The target is a response regulator transcription factor from Kocuria carniphila.

Target sequence: MHAQTHDLTIIGNVFQRLQAVRRSAGVPELTPREFDVLERLRQGLMNREIAEIFHITENTVEYHMKNLLQKLGARNRLEVIERASSLGI

Starting nanobody, numbered sequentially along the chain: EVQLVESGGGLVQAGGSLRLSCVASGINISGYAMAWYRQPPGNERDWVATIEGDVLNYADSVKGRFTVSRDNAKNTLYLQMNSLEPEDTATYYCWDDFESIWGQGTLVTVSS

This is the structural model for those sequences.
Amino acid sequence: MHAQTHDLTIIGNVFQRLQAVRRSAGVPELTPREFDVLERLRQGLMNREIAEIFHITENTVEYHMKNLLQKLGARNRLEVIERASSLGI
Amino acid sequence: EVQLVESGGGLVQAGGSLRLSCVASGINISGYAMAWYRQPPGNERDWVATIEGDVLNYADSVKGRFTVSRDNAKNTLYLQMNSLEPEDTATYYCWDDFESIWGQGTLVTVSS
């Protein structure tokens, strides 16, 4: 469980500051959920498994995945991981 | 700008009921994955319930006591909480999974 998504007071402020740093460095702005999806992809989880962990449907996971692919300029899950690694995220 | 505003929290005796509301603006909640989470004092935020379309999911600890629903015309998410227990004491948060946005929270205190 990612600390950023579960403490609105402190973690929310940290997330906003990180996004500002990423914006100034030209790194794509990912939502907290898109970061959560990326973390689960790195763990080798499939969309069904991610949906179970997040308590949402596979359709919603696919929505986040689509945005992640677009933001990272990736064609598939492996490229998402590779591109995120090269960007330091 | 997307905003979520929770209300309806308060002090209630064990065995009682409360209905929480979450009014959304800047998005249309119809068809979106919306959720309730809660953070008990001094603890981590826990998932409570999710609604996406007609699919409803509940944490085991609240099944049969809590009901999530929505009124699309009012763009409002609800949590009906029945048979409240002191362990239900927490700040309750509305969550929009699509925009990854939290509301400010509404405090529920259940006294024994």
């Amino acid at each position: 469980m990612h600390a950023q998504t579960h403490d609105l007071t402190i973690i929310g402020n940290v997330f906003q500051r990180l996004q500002a740093v990423r914006r100034s460095a030209g790194v794509p702005e990912l939502t907290p959920r898109e970061f959560d999806v990326l973390e689960r992809l790195r763990q080798g989880l499939m969309n069904r498994e991610i949906a179970e962990i997040f308590h949402i449907t596979e359709n919603t996971v696919e929505y986040h995945m689509k945005n992640l692919l677009q933001k990272l300029g990736a064609r598939n899950r492996l490229e998402v991981i590779e591109r995120a690694s090269s960007l330091g995220i | 700008e997307v905003q979520l505003v929770e209300s309806g929290g308060g002090l209630v005796q064990a065995g009682g009921s409360l209905r929480l509301s979450c009014v959304a603006s800047g998005i249309n909640i119809s068809g979106y994955a919306m959720a309730w989470y809660r953070q008990p004092p001094g603890n981590e935020r826990d998932w409570v319930a999710t609604i996406e379309g007609d699919v409803l999911n509940y944490a085991d600890s609240v099944k049969g006591r809590f009901t999530v629903s929505r009124d699309n015309a009012k763009n409002t998410l609800y949590l009906q909480m029945n048979s409240l227990e002191p362990e239900d004491t927490a700040t309750y948060y509305c969550w929009d999974d699509f925009e990854s946005i939290w509301g400010q929270g509404t405090l529920v205190t259940v006294s024994s």

Nothing here rests on measured binding; every structure and every effect is predicted.

## Mutant 1: A33L, W95F, D97G

We begin with A33L in the binder's CDR1 and W95F and D97G in CDR3. The starting design, our first reference, has no reliable docked position, so the old residues have no assignable contacts. Together, these mutations probably impair binding. The mutant cannot be placed reliably either, which leaves no structural explanation, and the reference stands.

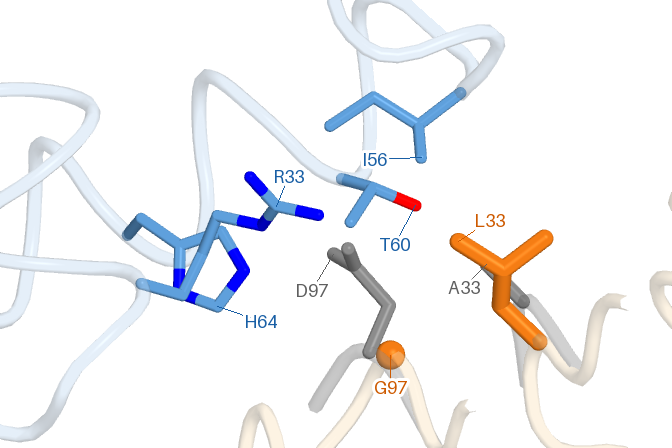
D97G and A33L, with old side chains in gray, new ones in orange, and target Arg33, Ile56, Thr60 and His64 in blue. The close-ups each come from a single predicted structure, whose polar contacts are dashed; the text counts only contacts that most of the models share.

## Mutant 2: E52Q, D97Q, F98I

E52Q in CDR2 and D97Q in CDR3 turn acids into amides, while F98I removes an aromatic ring. Again, the original partners are unknown. When it comes to this set, predicted binding gets worse. The docking remains uncertain, no single mutation can be blamed, and none is kept.

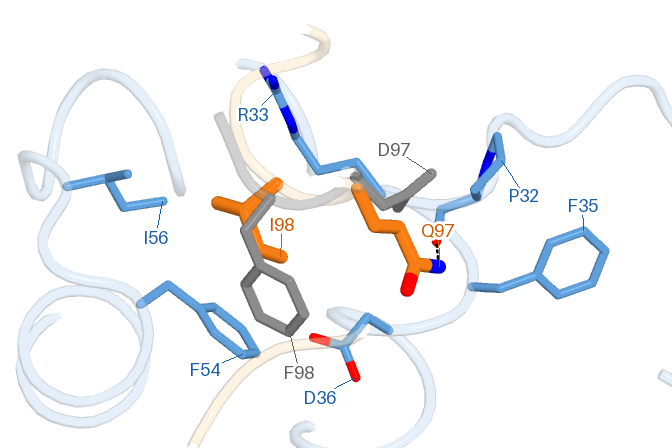
D97Q and F98I, with the old binder overlaid on the new pose, near target Pro32, Arg33, Phe54 and Ile56.

## Mutant 3: E52D

E52D keeps the charge of Glu52, whose contacts are undefined, and shortens it by a methylene. Following this mutation, the nanobody is predicted to bind more strongly. A credible pose appears, in which Asp52 rests against target Thr57 and hydrogen-bonds to its backbone, its hydroxyl and the hydroxyl of Thr60. The shorter side chain likely holds the carboxylate at a suitable distance from this cluster of donors. This becomes the reference.

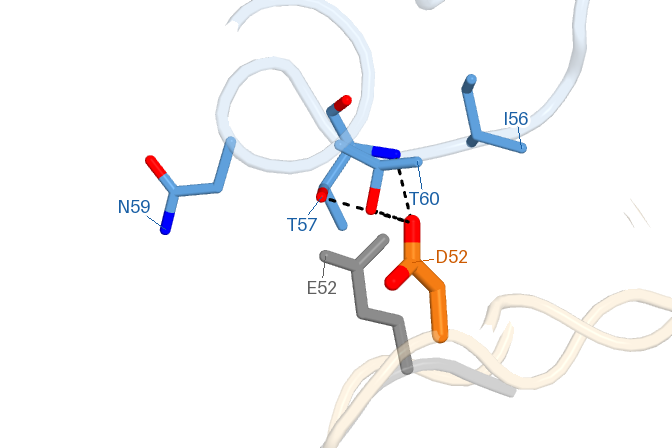
E52D beside target Ile56, Thr57, Asn59 and Thr60.

## Mutant 4: N57R

N57R puts a long, basic side chain in CDR2, where the binder's Asn57 only grazes target His55. It is expected to improve binding. Arg57 hydrogen-bonds to the backbone of target Ile56, and the pose shifts, taking binder Trp95 off target Arg33. The extra reach apparently outweighs that loss, and we carry N57R forward.

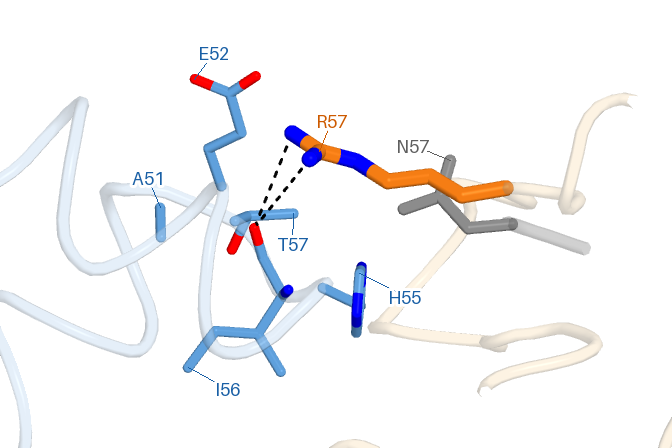
N57R with target Ala51, Glu52, His55, Ile56 and Thr57.

## Mutant 5: S100G

S100G removes the side chain of Ser100 in CDR3, a residue that lies against target Pro32 and hydrogen-bonds to the Arg33 backbone. In silico, affinity declines relative to the reference. Gly100 makes no lasting contact, and the binder moves. Serine probably helps pin this end of the loop, which glycine would leave more flexible. Ser100 stays.

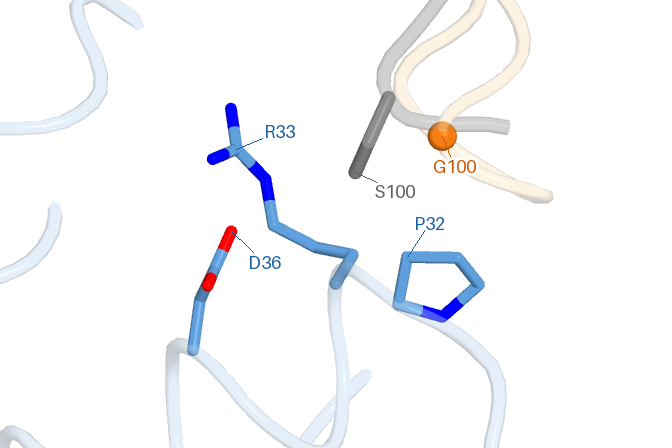
S100G near target Pro32, Arg33 and Asp36.

## Mutant 6: V55M, R57A, S100R

V55M lengthens a CDR2 residue resting on target Thr57, R57A removes the side chain that reaches the Ile56 backbone, and S100R puts a bulky cation where serine meets Pro32 and Arg33. The combination seems to hurt predicted binding badly. No dependable pose survives. Lost reach at 57 or crowding and repulsion near target Arg33 could contribute, but the effects cannot be separated. The reference is unchanged.

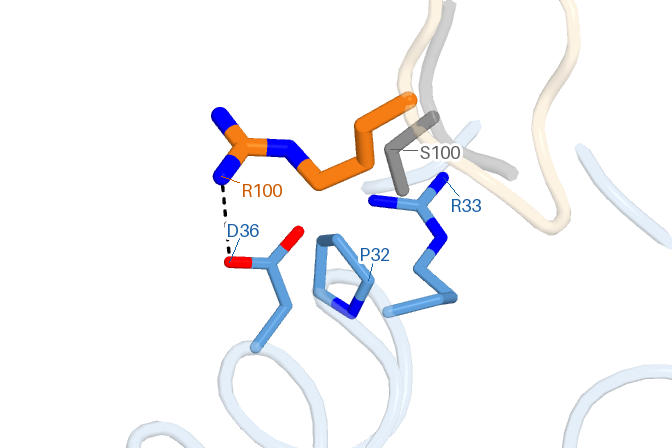
S100R with target Pro32, Arg33 and Asp36.

## Mutant 7: D97A

D97A strips the carboxylate from Asp97 in CDR3, which forms a salt bridge with target Arg33, hydrogen-bonds to His64 and touches Ile56. It probably impairs binding severely. The nanobody no longer docks convincingly. Because this is a lone mutation, it argues that Asp97 is an anchor, tying together separate parts of the target with polar bonds that a methyl group cannot make. We keep the aspartate.

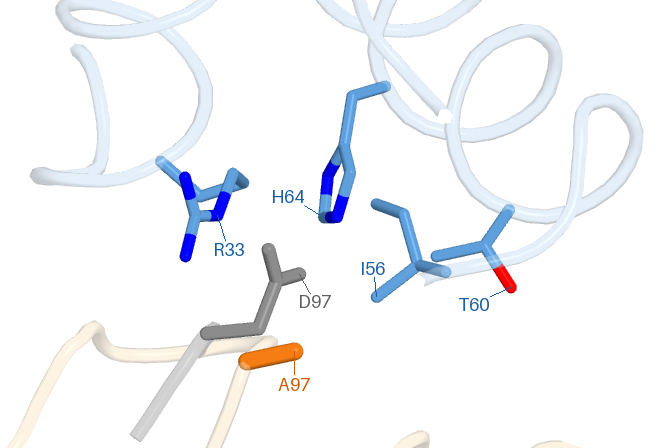
D97A among target Arg33, Ile56, Thr60 and His64.

## Mutant 8: Y32F, D52T, S100V

Y32F takes the hydroxyl from a CDR1 tyrosine with no persistent target contact. D52T replaces the acid bonded to target Thr57 and Thr60, and S100V replaces the serine at Pro32 and Arg33. With these three, modelled binding gets much worse, and the pose becomes indeterminate. Losing the polar interactions at 52 and 100 is a plausible cause, though neither change is isolated. All three are dropped.

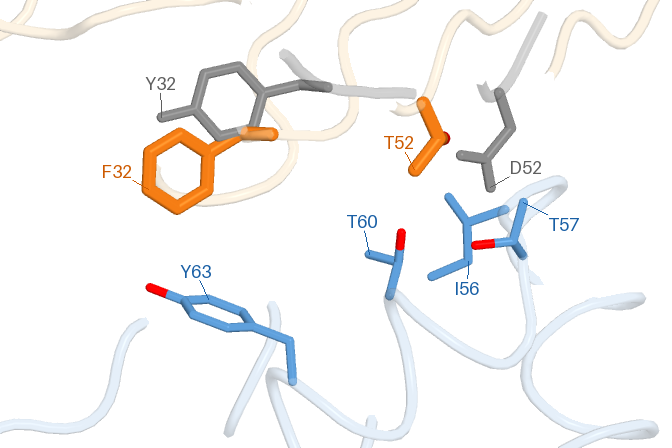
D52T and Y32F with target Ile56, Thr57, Thr60 and Tyr63.

## Mutant 9: T50Q

T50Q lengthens Thr50 in CDR2, which sits against target His55 and hydrogen-bonds to its backbone. Following this mutation, the nanobody is predicted to bind far more weakly, and it has no trustworthy pose. Glutamine can also hydrogen-bond, but its amide lies farther out and likely overshoots a backbone that threonine meets at close range. Thr50 is retained.

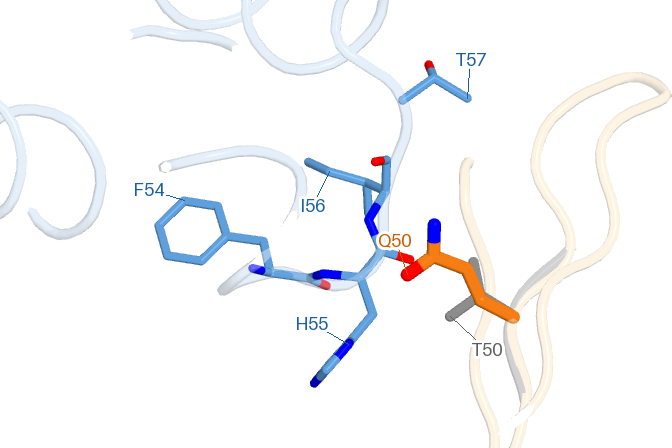
T50Q, overlaid on the earlier design's pose, with target Phe54, His55, Ile56 and Thr57.

## Mutant 10: Y32N

Y32N exchanges the ring of binder Tyr32, which has no steady partner on the target, for a small amide. It is expected to improve binding greatly. Asn32 has no steady partner either, but the pose shifts: binder Ala33 settles on target Thr60, the Asp97 backbone hydrogen-bonds to target His64, and Ser100 bonds to target Thr31. The benefit looks indirect, perhaps because a smaller residue lets the neighbouring loops seat more closely. This is the new reference.

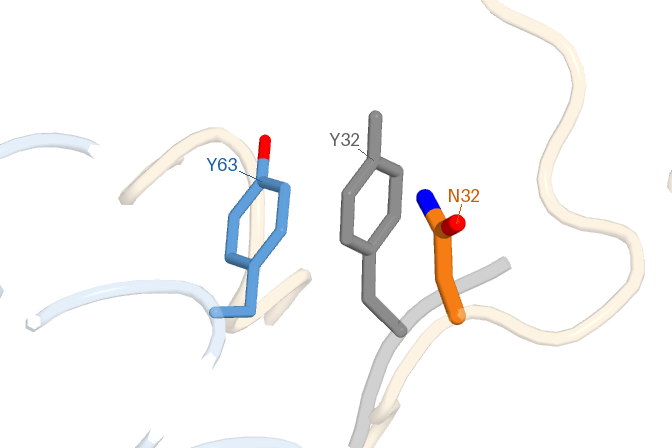
Y32N with target Tyr63.

## Mutant 11: N28D, G31K, E99N

N28D and G31K add opposite charges to CDR1, while E99N removes a charge from CDR3. None of the old residues consistently touches the target. In silico, affinity improves over the reference. The new residues form no regular contacts either, and the bond from Ser100 to target Thr31 disappears, so the contacts do not explain the gain. All three go forward together.

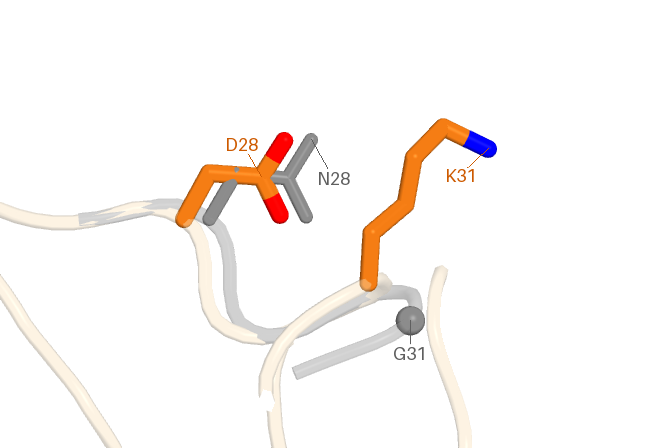
N28D and G31K, with no target residue close enough to draw.

## Mutant 12: R57Y

R57Y puts an aromatic ring in place of binder Arg57, which now leans on target His55 as well as bonding to the Ile56 backbone. The change seems to do next to nothing to predicted binding. Tyr57 lacks that hydrogen bond but lies across target His55, Ile56 and Thr57, so broader packing probably compensates. The reference keeps arginine.

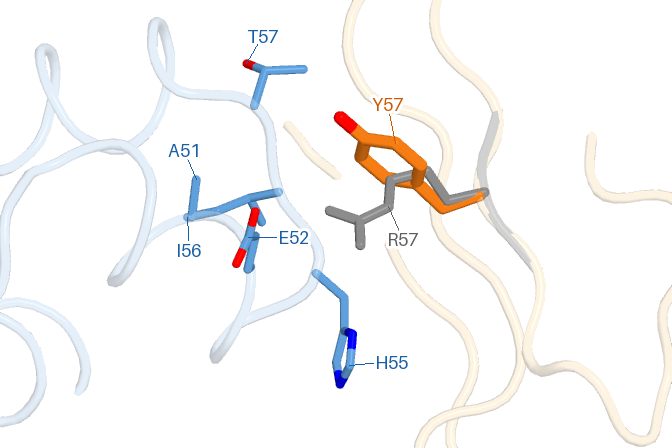
R57Y beside target Ala51, Glu52, His55, Ile56 and Thr57.

## Mutant 13: A33Y

A33Y introduces a large ring where the binder's Ala33 meets target Thr60. It probably impairs binding drastically. The mutant has no well-defined placement on the target. The simplest reading is that the surfaces come close enough here to admit a methyl group but not a tyrosine. Ala33 remains.

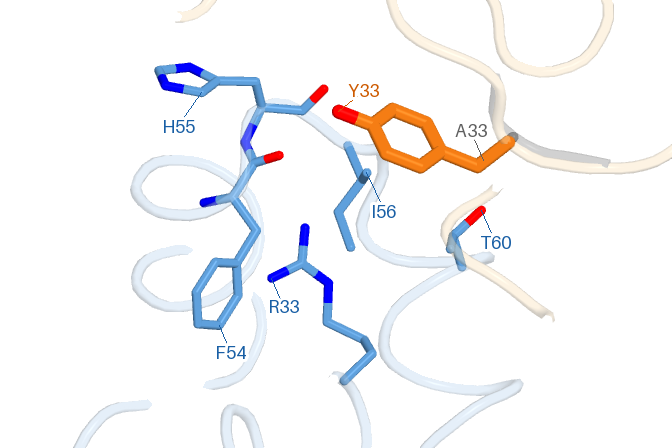
A33Y, overlaid on the earlier design's pose, with target Arg33, Phe54, His55, Ile56 and Thr60.

## Mutant 14: F98A

F98A cuts back Phe98 in CDR3, which packs against target Thr60 and Tyr63. When it comes to this truncation, computed binding gets worse. Ala98 still touches Tyr63 but no longer reaches Thr60, suggesting that the ring is useful because it spans adjacent turns of the target helix. The mutation is set aside.

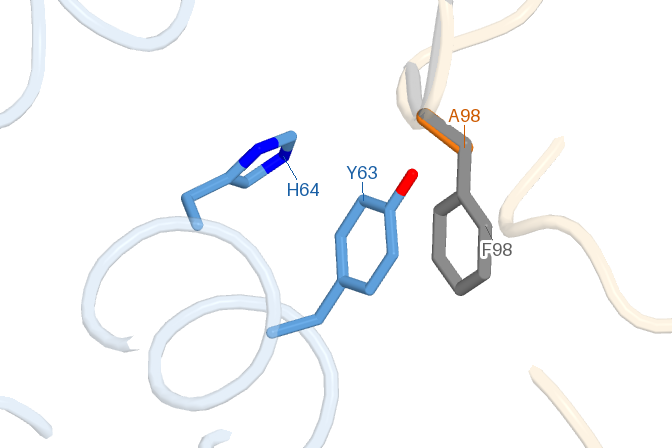
F98A, with the old binder overlaid on the new pose, near target Tyr63 and His64.

## Mutant 15: F98L

F98L replaces the same ring, lying on target Thr60 and Tyr63, with a sizeable aliphatic side chain. Following this mutation, the nanobody is predicted to bind more weakly. Like alanine, leucine keeps Tyr63 and loses Thr60. Hydrophobicity alone appears insufficient, and the length and flat face of phenylalanine likely matter. Phe98 stays.

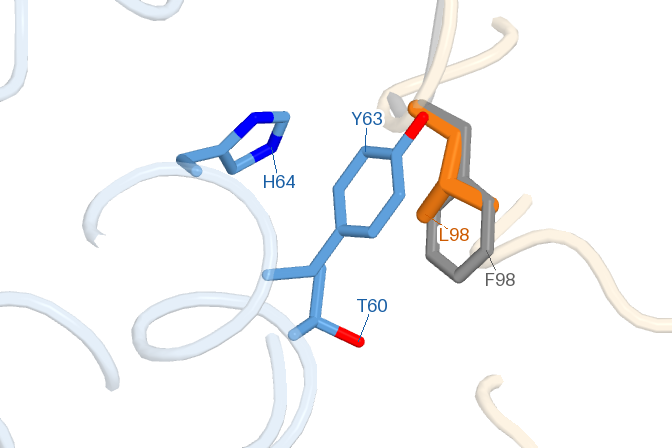
F98L, with the old binder overlaid on the new pose, near target Thr60, Tyr63 and His64.

## Mutant 16: R57M

R57M substitutes a flexible, neutral chain for the arginine that contacts target His55 and the Ile56 backbone. It is expected to leave binding about as it is. Met57 trades the hydrogen bond for packing along target His55, Ile56 and Thr57, much as tyrosine does. Reach therefore seems to count for more than charge here. The reference is retained.

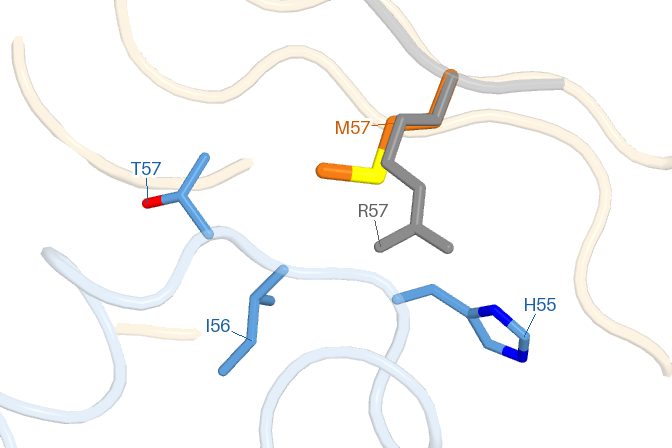
R57M, with the old binder overlaid on the new pose, beside target His55, Ile56 and Thr57.

## The final design and what the target favors

The best design is mutant 11, carrying N28D, G31K, Y32N, E52D, N57R and E99N. It is predicted to bind far better than the start, with a confidently modelled interface.

Final sequence: EVQLVESGGGLVQAGGSLRLSCVASGIDISKNAMAWYRQPPGNERDWVATIDGDVLRYADSVKGRFTVSRDNAKNTLYLQMNSLEPEDTATYYCWDDFNSIWGQGTLVTVSS

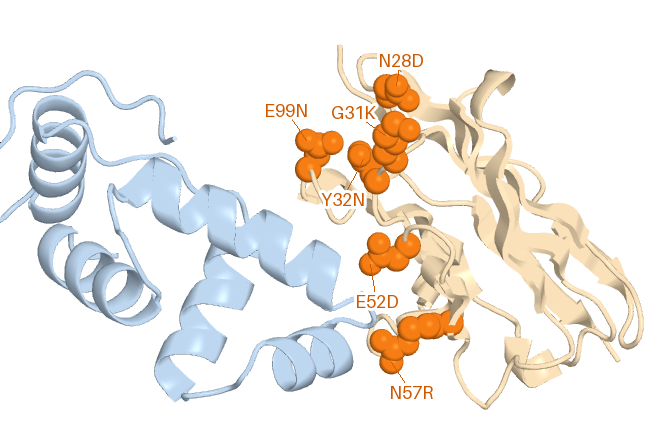
The whole final complex, with the target in pale blue, the binder in pale orange and side chains that differ from the start as orange spheres.

The predictions favor a binder anchored by short acidic side chains. Asp52 engages target Thr57 and Thr60, where the longer glutamate does less well, and Asp97 links target Arg33 and His64. Small hydroxyl-bearing residues suit the close approaches to the target backbone: Thr50 at His55, and Ser100 at Pro32 and Arg33.

For packing, they favor a small residue at binder position 33 and phenylalanine at 98, spanning target Thr60 and Tyr63. Binder position 57 is more permissive, with arginine, tyrosine and methionine all reaching the target's His55 loop to similar effect. Binder Trp47, Val55 and Trp95 rest on target His55, Thr57 and Arg33 respectively, though none is tested alone. Outside the direct contacts, asparagine is strongly preferred to tyrosine at binder position 32.

The predictions weigh most heavily against added bulk at binder positions 33 and 50 and against removing the acid at 97. They also disfavor giving up the ring at 98 or the serine at 100.